Side-chain changes in a minibinder against a Sphingobacterium TolC family protein

The target is a TolC family protein from an unclassified Sphingobacterium, possibly a single domain of it.

Target sequence: MNLLLSKNTVNYTTGNQKLKVGEQQLKVAENNLSMAVKQYQAGLIDVTELLAAENDWYKVNLGYFNNVLQQRTAAVELLHTSGKLLQTIHE

Starting binder sequence: KKKKKKKKKKKDKDKDKDKDKKKLKEKIFKSLEKLRKKLYKAVKKALKKLDKNGDDDDDTIDPVRNEVDDEQKSFEKKLKKLQDALDKIDK

All structures and binding effects described here are computed, and none has been measured.

Candidate 1. The change is R36L, in the binder's first helix, where the arginine packs against target L33 and W57 and forms a salt bridge and a backbone hydrogen bond with E54. It is predicted to hurt binding severely, and the starting design remains the reference. No reliable bound structure emerges. Leucine keeps a hydrocarbon surface but lacks arginine's reach and charge, so the lost pairing with target E54 is a likely cause.

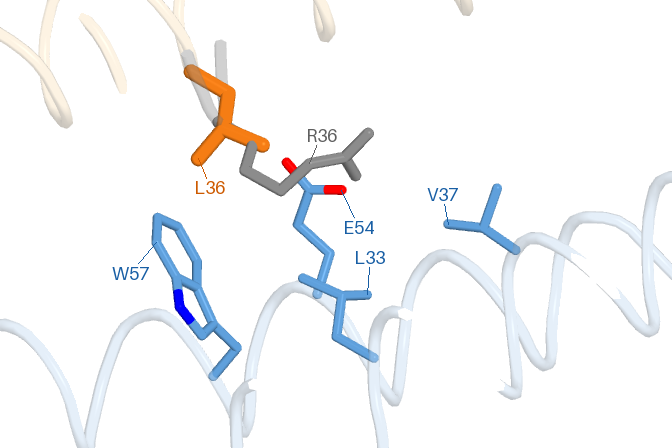
R36L overlaid on the reference pose near target L33, V37, E54 and W57, with the old side chain gray, the new one orange and target residues blue. Throughout, dashed lines are the polar contacts of just the one model drawn; the text follows the consensus of the predictions, so the two can differ.

Candidate 2. L86I alters a second-helix leucine that rests on target V47 and T48. In the model, it renders the binder far less sticky, and it is dropped. The complex cannot be placed with confidence. The two side chains are isomers, so shape probably matters: isoleucine branches closer to the backbone and suits a helix less well.

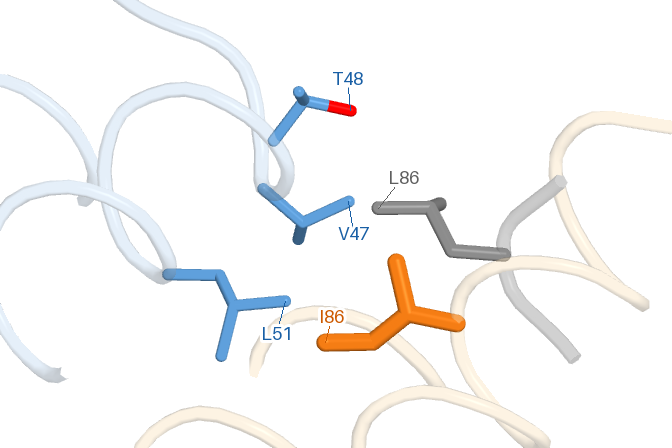
L86I beside target V47, T48 and L51.

Candidate 3. D56L replaces an aspartate in the binder's loop that only grazes target V76. Predicted binding is essentially unaffected, and the reference stands. The leucine packs against target R72, while binder L50 loses its backbone hydrogen bond to that arginine. The gain and loss may cancel.

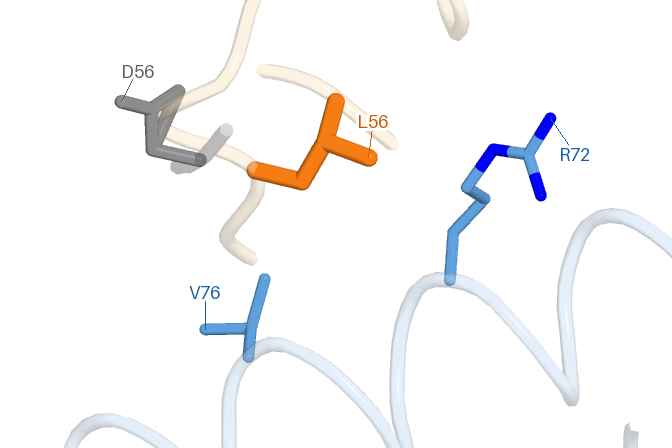
D56L beside target R72 and V76.

Candidate 4. L32Y and V43E both lie in the first helix, where L32 contacts target L50, L51 and E54, and V43 contacts target F65. Predicted affinity worsens sharply, and neither is kept. The binding geometry is uncertain. Tyrosine may crowd its site, or glutamate may bring an unpaired charge against an aromatic ring.

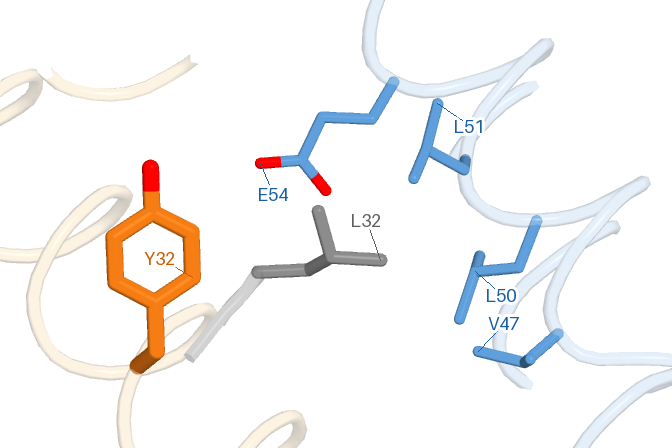
L32Y overlaid on the reference pose near target V47, L50, L51 and E54.

Candidate 5. This candidate combines D56F in the loop with R65Y and F75V in the second helix. The original residues respectively brush target V76, pack on L69 and pack on Y58. The set is expected to hurt binding badly and is discarded. No dependable complex is available to assign blame, although valine would offer target Y58 much less surface than a ring does.

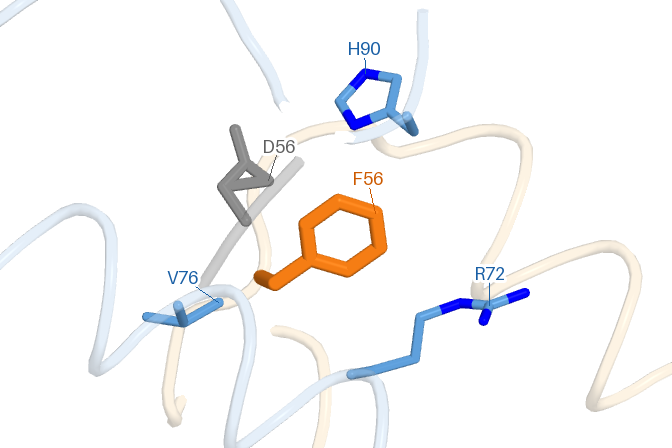
D56F near target R72, V76 and H90.

Candidate 6. L39N, F75L and L79W are made together. Binder L39 lies against target W57 and Y58, F75 against Y58, and L79 against N55. These changes render the modelled binder less sticky, so the reference is retained. The pose is unreliable, but putting a polar asparagine against two aromatic rings is one plausible cost.

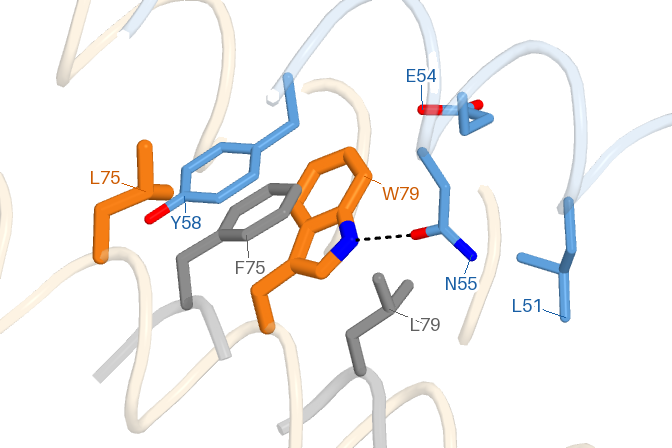
L79W and F75L near target L51, E54, N55 and Y58.

Candidate 7. D58Y replaces an aspartate at the start of the second helix that has no persistent contact with the target. Predicted binding improves, and this becomes the reference. The tyrosine packs on target V76 and hydrogen-bonds to E77. It probably extends the interface, with a ring for the nonpolar valine and a hydroxyl for the glutamate, which an aspartate would tend to repel.

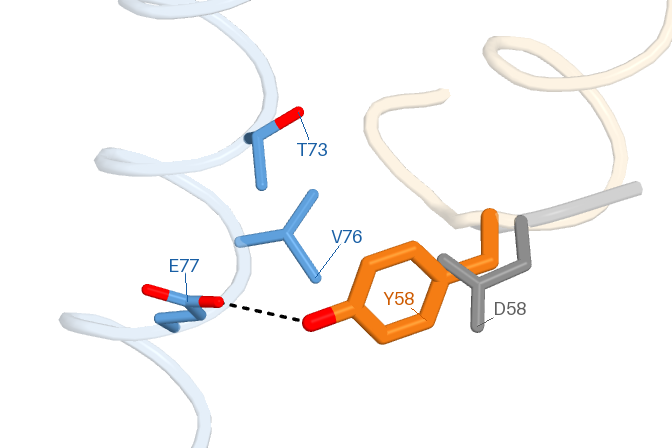
D58Y beside target T73, V76 and E77.

Candidate 8. The changes are L32V, D56W and R65F. In the current reference, L32 packs on target L50, L51 and E54, D56 forms a salt bridge with target R72, and R65 lies on target L69. Computed affinity falls steeply, and all three are rejected. No trustworthy pose results. The removed salt bridge or the two bulky rings could contribute, but their effects cannot be separated from that of the valine.

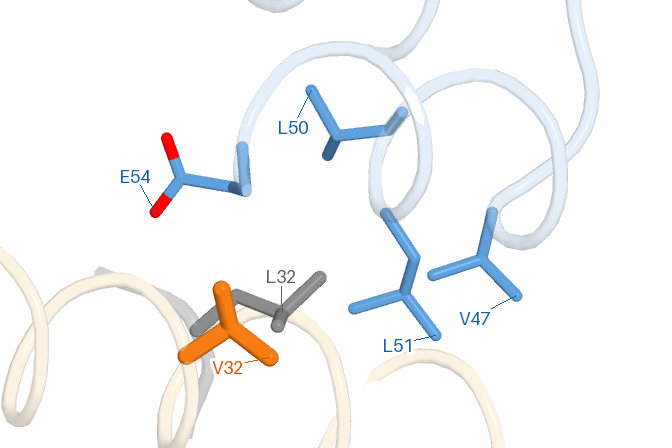
L32V near target V47, L50, L51 and E54.

Candidate 9. F29H and L47F alter the first helix, where F29 sits among target V37, Y40, Q41 and L50, and L47 meets target F65 and V68. The pair is predicted to hurt binding greatly and is not adopted. The model settles on no clear complex. Histidine may be too polar for the largely hydrophobic site that F29 fills, though L47F could also contribute.

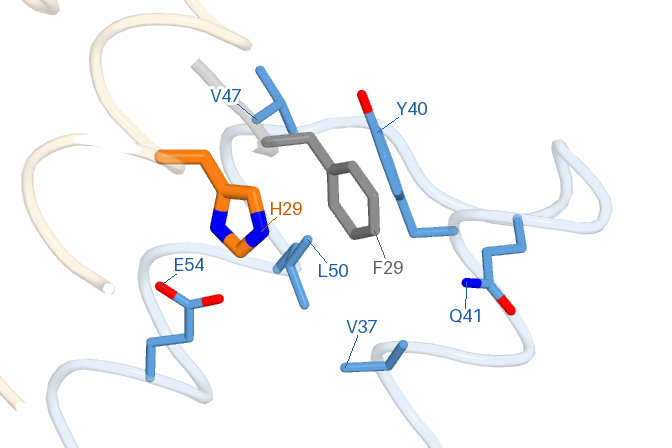
F29H near target V37, Y40, Q41, V47, L50 and E54.

Candidate 10. D56G, V64A and L79H replace residues that respectively pair with target R72, pack on F65, and pack on L51 and N55. They render the binder less sticky in the prediction, and the reference holds. G56 merely skims target V76, and A64 hardly reaches F65. H79 keeps both packing partners and hydrogen-bonds to the backbone of target L51. That bond apparently does not offset the lost salt bridge, thinner packing and perhaps a more flexible loop.

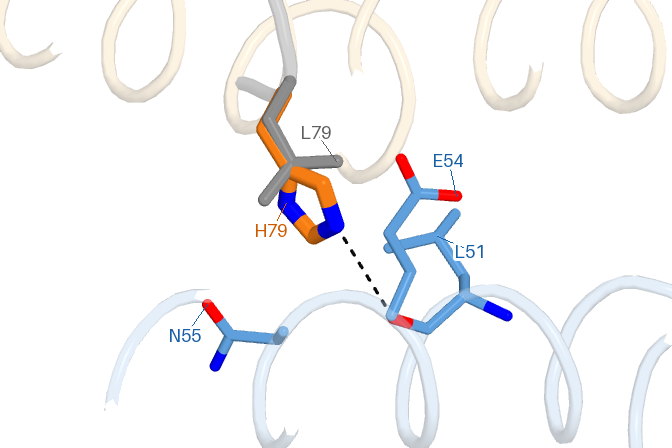
L79H beside target L51, E54 and N55.

Candidate 11. I28M and L86A act on opposite binder helices, where both original residues contact target V47 and L86 also contacts T48. Predicted binding suffers, and the pair is dropped. M28 still packs on V47, but A86 only grazes target V47, T48 and L51. Binder R36 and Q72 each lose a hydrogen bond, and L79 leaves target L51. Taken with L86I, this suggests that position 86 needs leucine's reach and shape, although I28M is not tested alone.

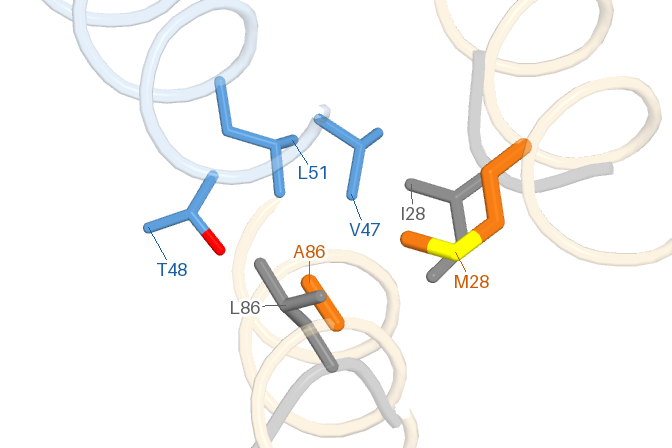
L86A and I28M beside target V47, T48 and L51.

Candidate 12. L32A replaces the leucine lying on target L50, L51 and E54, and D90N neutralizes a residue near the binder's end that brushes target T48. Predicted affinity improves, and both enter the reference. A32 touches target L51 and E54 only lightly, and N90 still brushes T48. Binder I28 gains target L51, F75 gains target W57, and Q72 exchanges its hydrogen bond to target Y58 for one involving the backbone. Binder V43 loses its packing on F65, and R36 its backbone bond to E54. Alanine may let the helices settle differently, or asparagine may ease repulsion near target D46; neither is isolated.

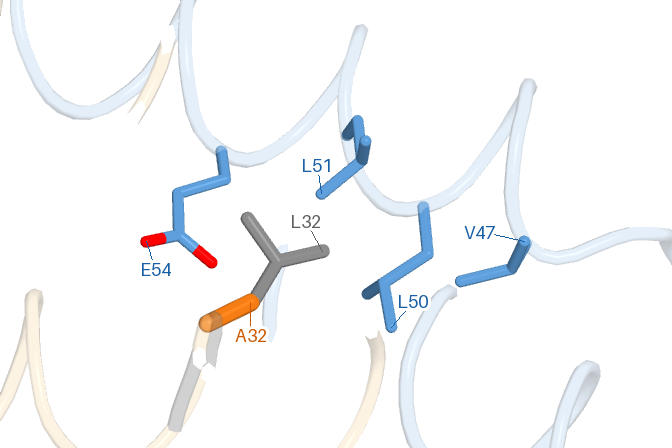
L32A beside target V47, L50, L51 and E54.

Candidate 13. K25F replaces a first-helix lysine that packs on target D46 and V47 and forms a salt bridge with D46. It is expected to hurt binding substantially and is rejected. F25 scarcely meets V47, and binder Q72 loses its backbone hydrogen bond to target Y58. The likely cost is giving up the charge pair without gaining packing in return.

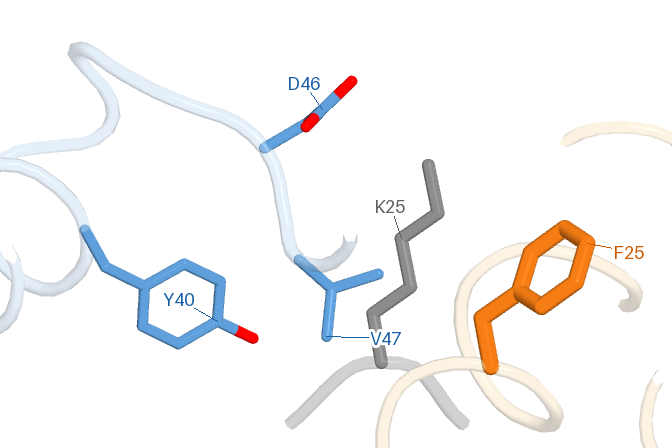
K25F near target Y40, D46 and V47.

Candidate 14. D12G, K25Y and L79F are combined. Binder D12 has no lasting target contact, K25 engages target D46 and V47, and L79 packs on target N55. The modelled binder is about as sticky as before, so the reference is unchanged. G12 stays off the interface, Y25 packs on V47, and F79 covers target L51, E54 and N55. Binder Y40, V43 and L50 gain contacts, while Q72 and F75 lose some. The D46 salt bridge thus appears dispensable when enough packing replaces it.

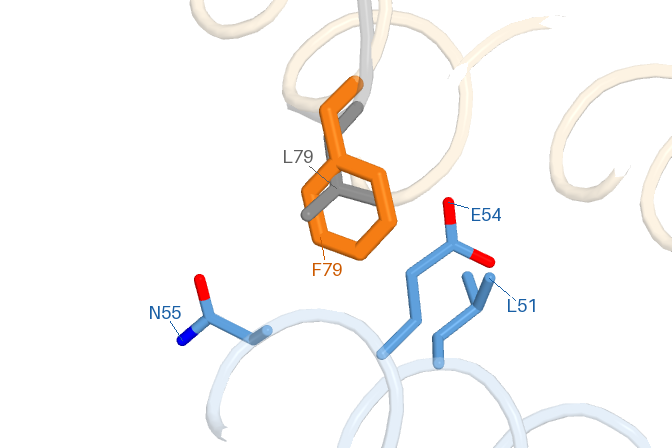
L79F beside target L51, E54 and N55.

Candidate 15. The changes are Y40Q, L47Y and F75Y. Binder Y40 has no stable contact, L47 packs on target F65 and V68, and F75 packs on target E54, W57 and Y58. Predicted binding improves, and all three are carried forward. Q40 lies against W57, Y47 keeps both partners, and Y75 hydrogen-bonds to E54 while staying on target Y58. Binder L39 and Q72 leave that tyrosine, L79 joins it, and L39 and L50 pick up target L62 and L69 respectively. The hydroxyl at 75 is a plausible contributor, but the credit belongs to the set.

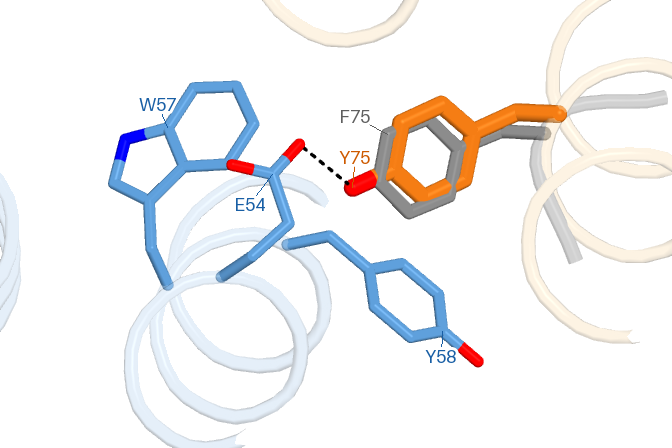
F75Y beside target E54, W57 and Y58.

Candidate 16. V64A shortens a second-helix residue that packs on target F65. Computed affinity is roughly maintained, and the reference keeps its valine. A64 only skirts target F65 and L69. Binder L39 and Q72 regain target Y58 as L79 loses it, and binder L50 packs on target R72. These adjustments may compensate, and they suggest that V64A is not the main liability in candidate 10.

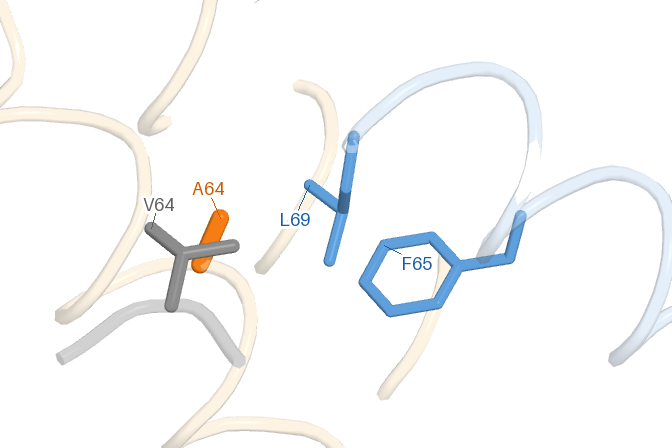
V64A near target F65 and L69.

Candidate 17. V43L is paired with L79H. Binder V43 lightly touches target N61, L62 and F65, and L79 packs on target N55 and Y58. The pair is predicted to leave binding about the same and is not retained. L43 packs on N61 and F65, H79 trades its packing for a hydrogen bond to target E54, and binder L39 regains target Y58. Position 79 seems able to accept a polar ring here.

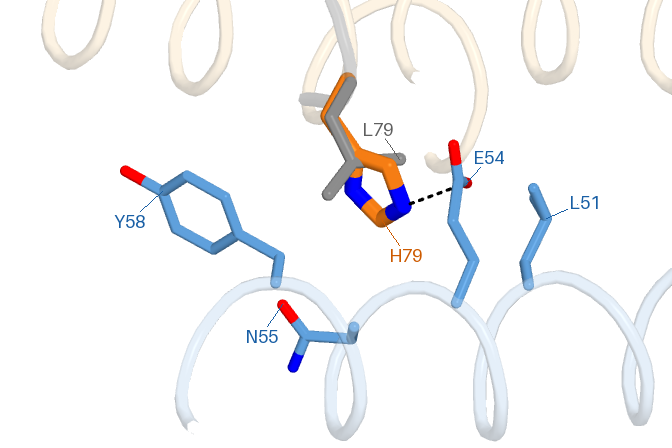
L79H near target L51, E54, N55 and Y58.

Candidate 18. R36L is combined with V68F. Binder R36 packs on target L33 and W57 and pairs with E54, while V68 rests on target F65. The changes render the binder far less sticky in the model, and both are discarded. No credible pose is found. As in candidate 1, removing the arginine may be sufficient explanation, which leaves the effect of V68F unknown.

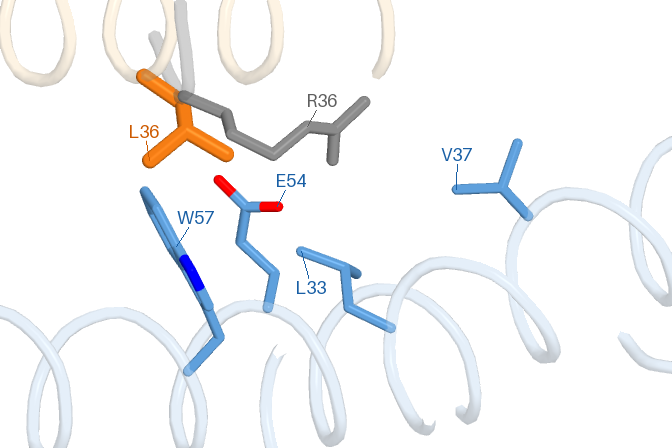
R36L overlaid on the reference pose near target L33, V37, E54 and W57.

Candidate 19. V43L alone lengthens the valine that grazes target N61, L62 and F65. Predicted binding is largely unaffected, and the reference stays. L43 packs on N61 and F65, while target Y58 gains binder L39 and loses L79. The extra packing brings no clear benefit, and the comparison with candidate 17 implies that L79H is also close to neutral.

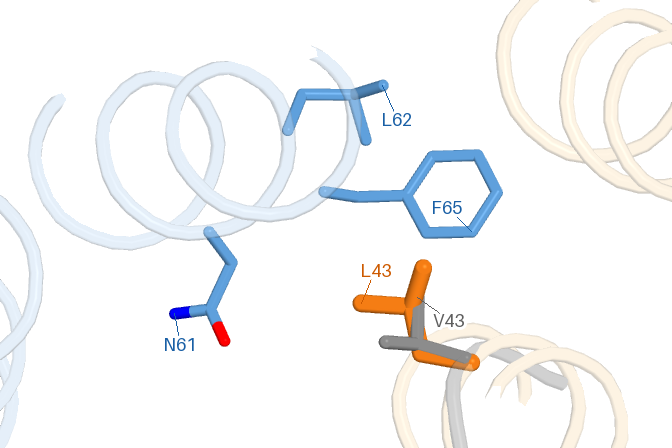
V43L beside target N61, L62 and F65.

The best design is candidate 15, which carries L32A, Y40Q, L47Y, D58Y, F75Y and D90N. Its interface is modelled with confidence, and it is predicted to bind far better than the starting design.

Final binder sequence: KKKKKKKKKKKDKDKDKDKDKKKLKEKIFKSAEKLRKKLQKAVKKAYKKLDKNGDDDYDTIDPVRNEVDDEQKSYEKKLKKLQDALDKINK

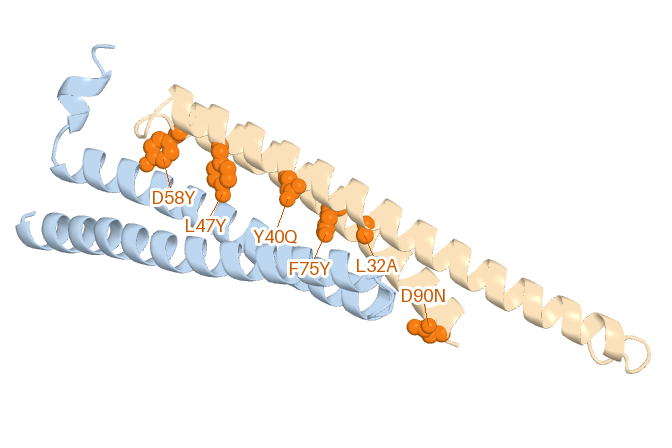
The final complex, with the target pale blue, the binder pale orange and side chains that differ from the start as orange spheres.

The predictions favor a binder whose two helices cover the target's nonpolar and aromatic residues, with charges placed opposite complementary partners. Single changes give the clearest guidance: arginine at binder position 36, opposite target E54 and W57; leucine at 86, against target V47 and T48; and tyrosine at 58, over target V76. Lysine at 25 pairs with target D46, and the binder's D51 and D55 pair with target R72.

Combined changes give weaker support for phenylalanine at binder position 29, leucine at 39, and tyrosine at 75, where a ring meets target Y58 and a hydroxyl meets E54. Alanine at 32, glutamine at 40, tyrosine at 47 and asparagine at 90 are likewise favored only in combination. Binder positions 43, 64 and 79 tolerate some variation, and fuller contact there does not necessarily raise predicted affinity. The models argue against replacing R36 with leucine, shortening or rebranching L86, removing the charge at 25 without compensating packing, and probably adding polarity at 29 or 39.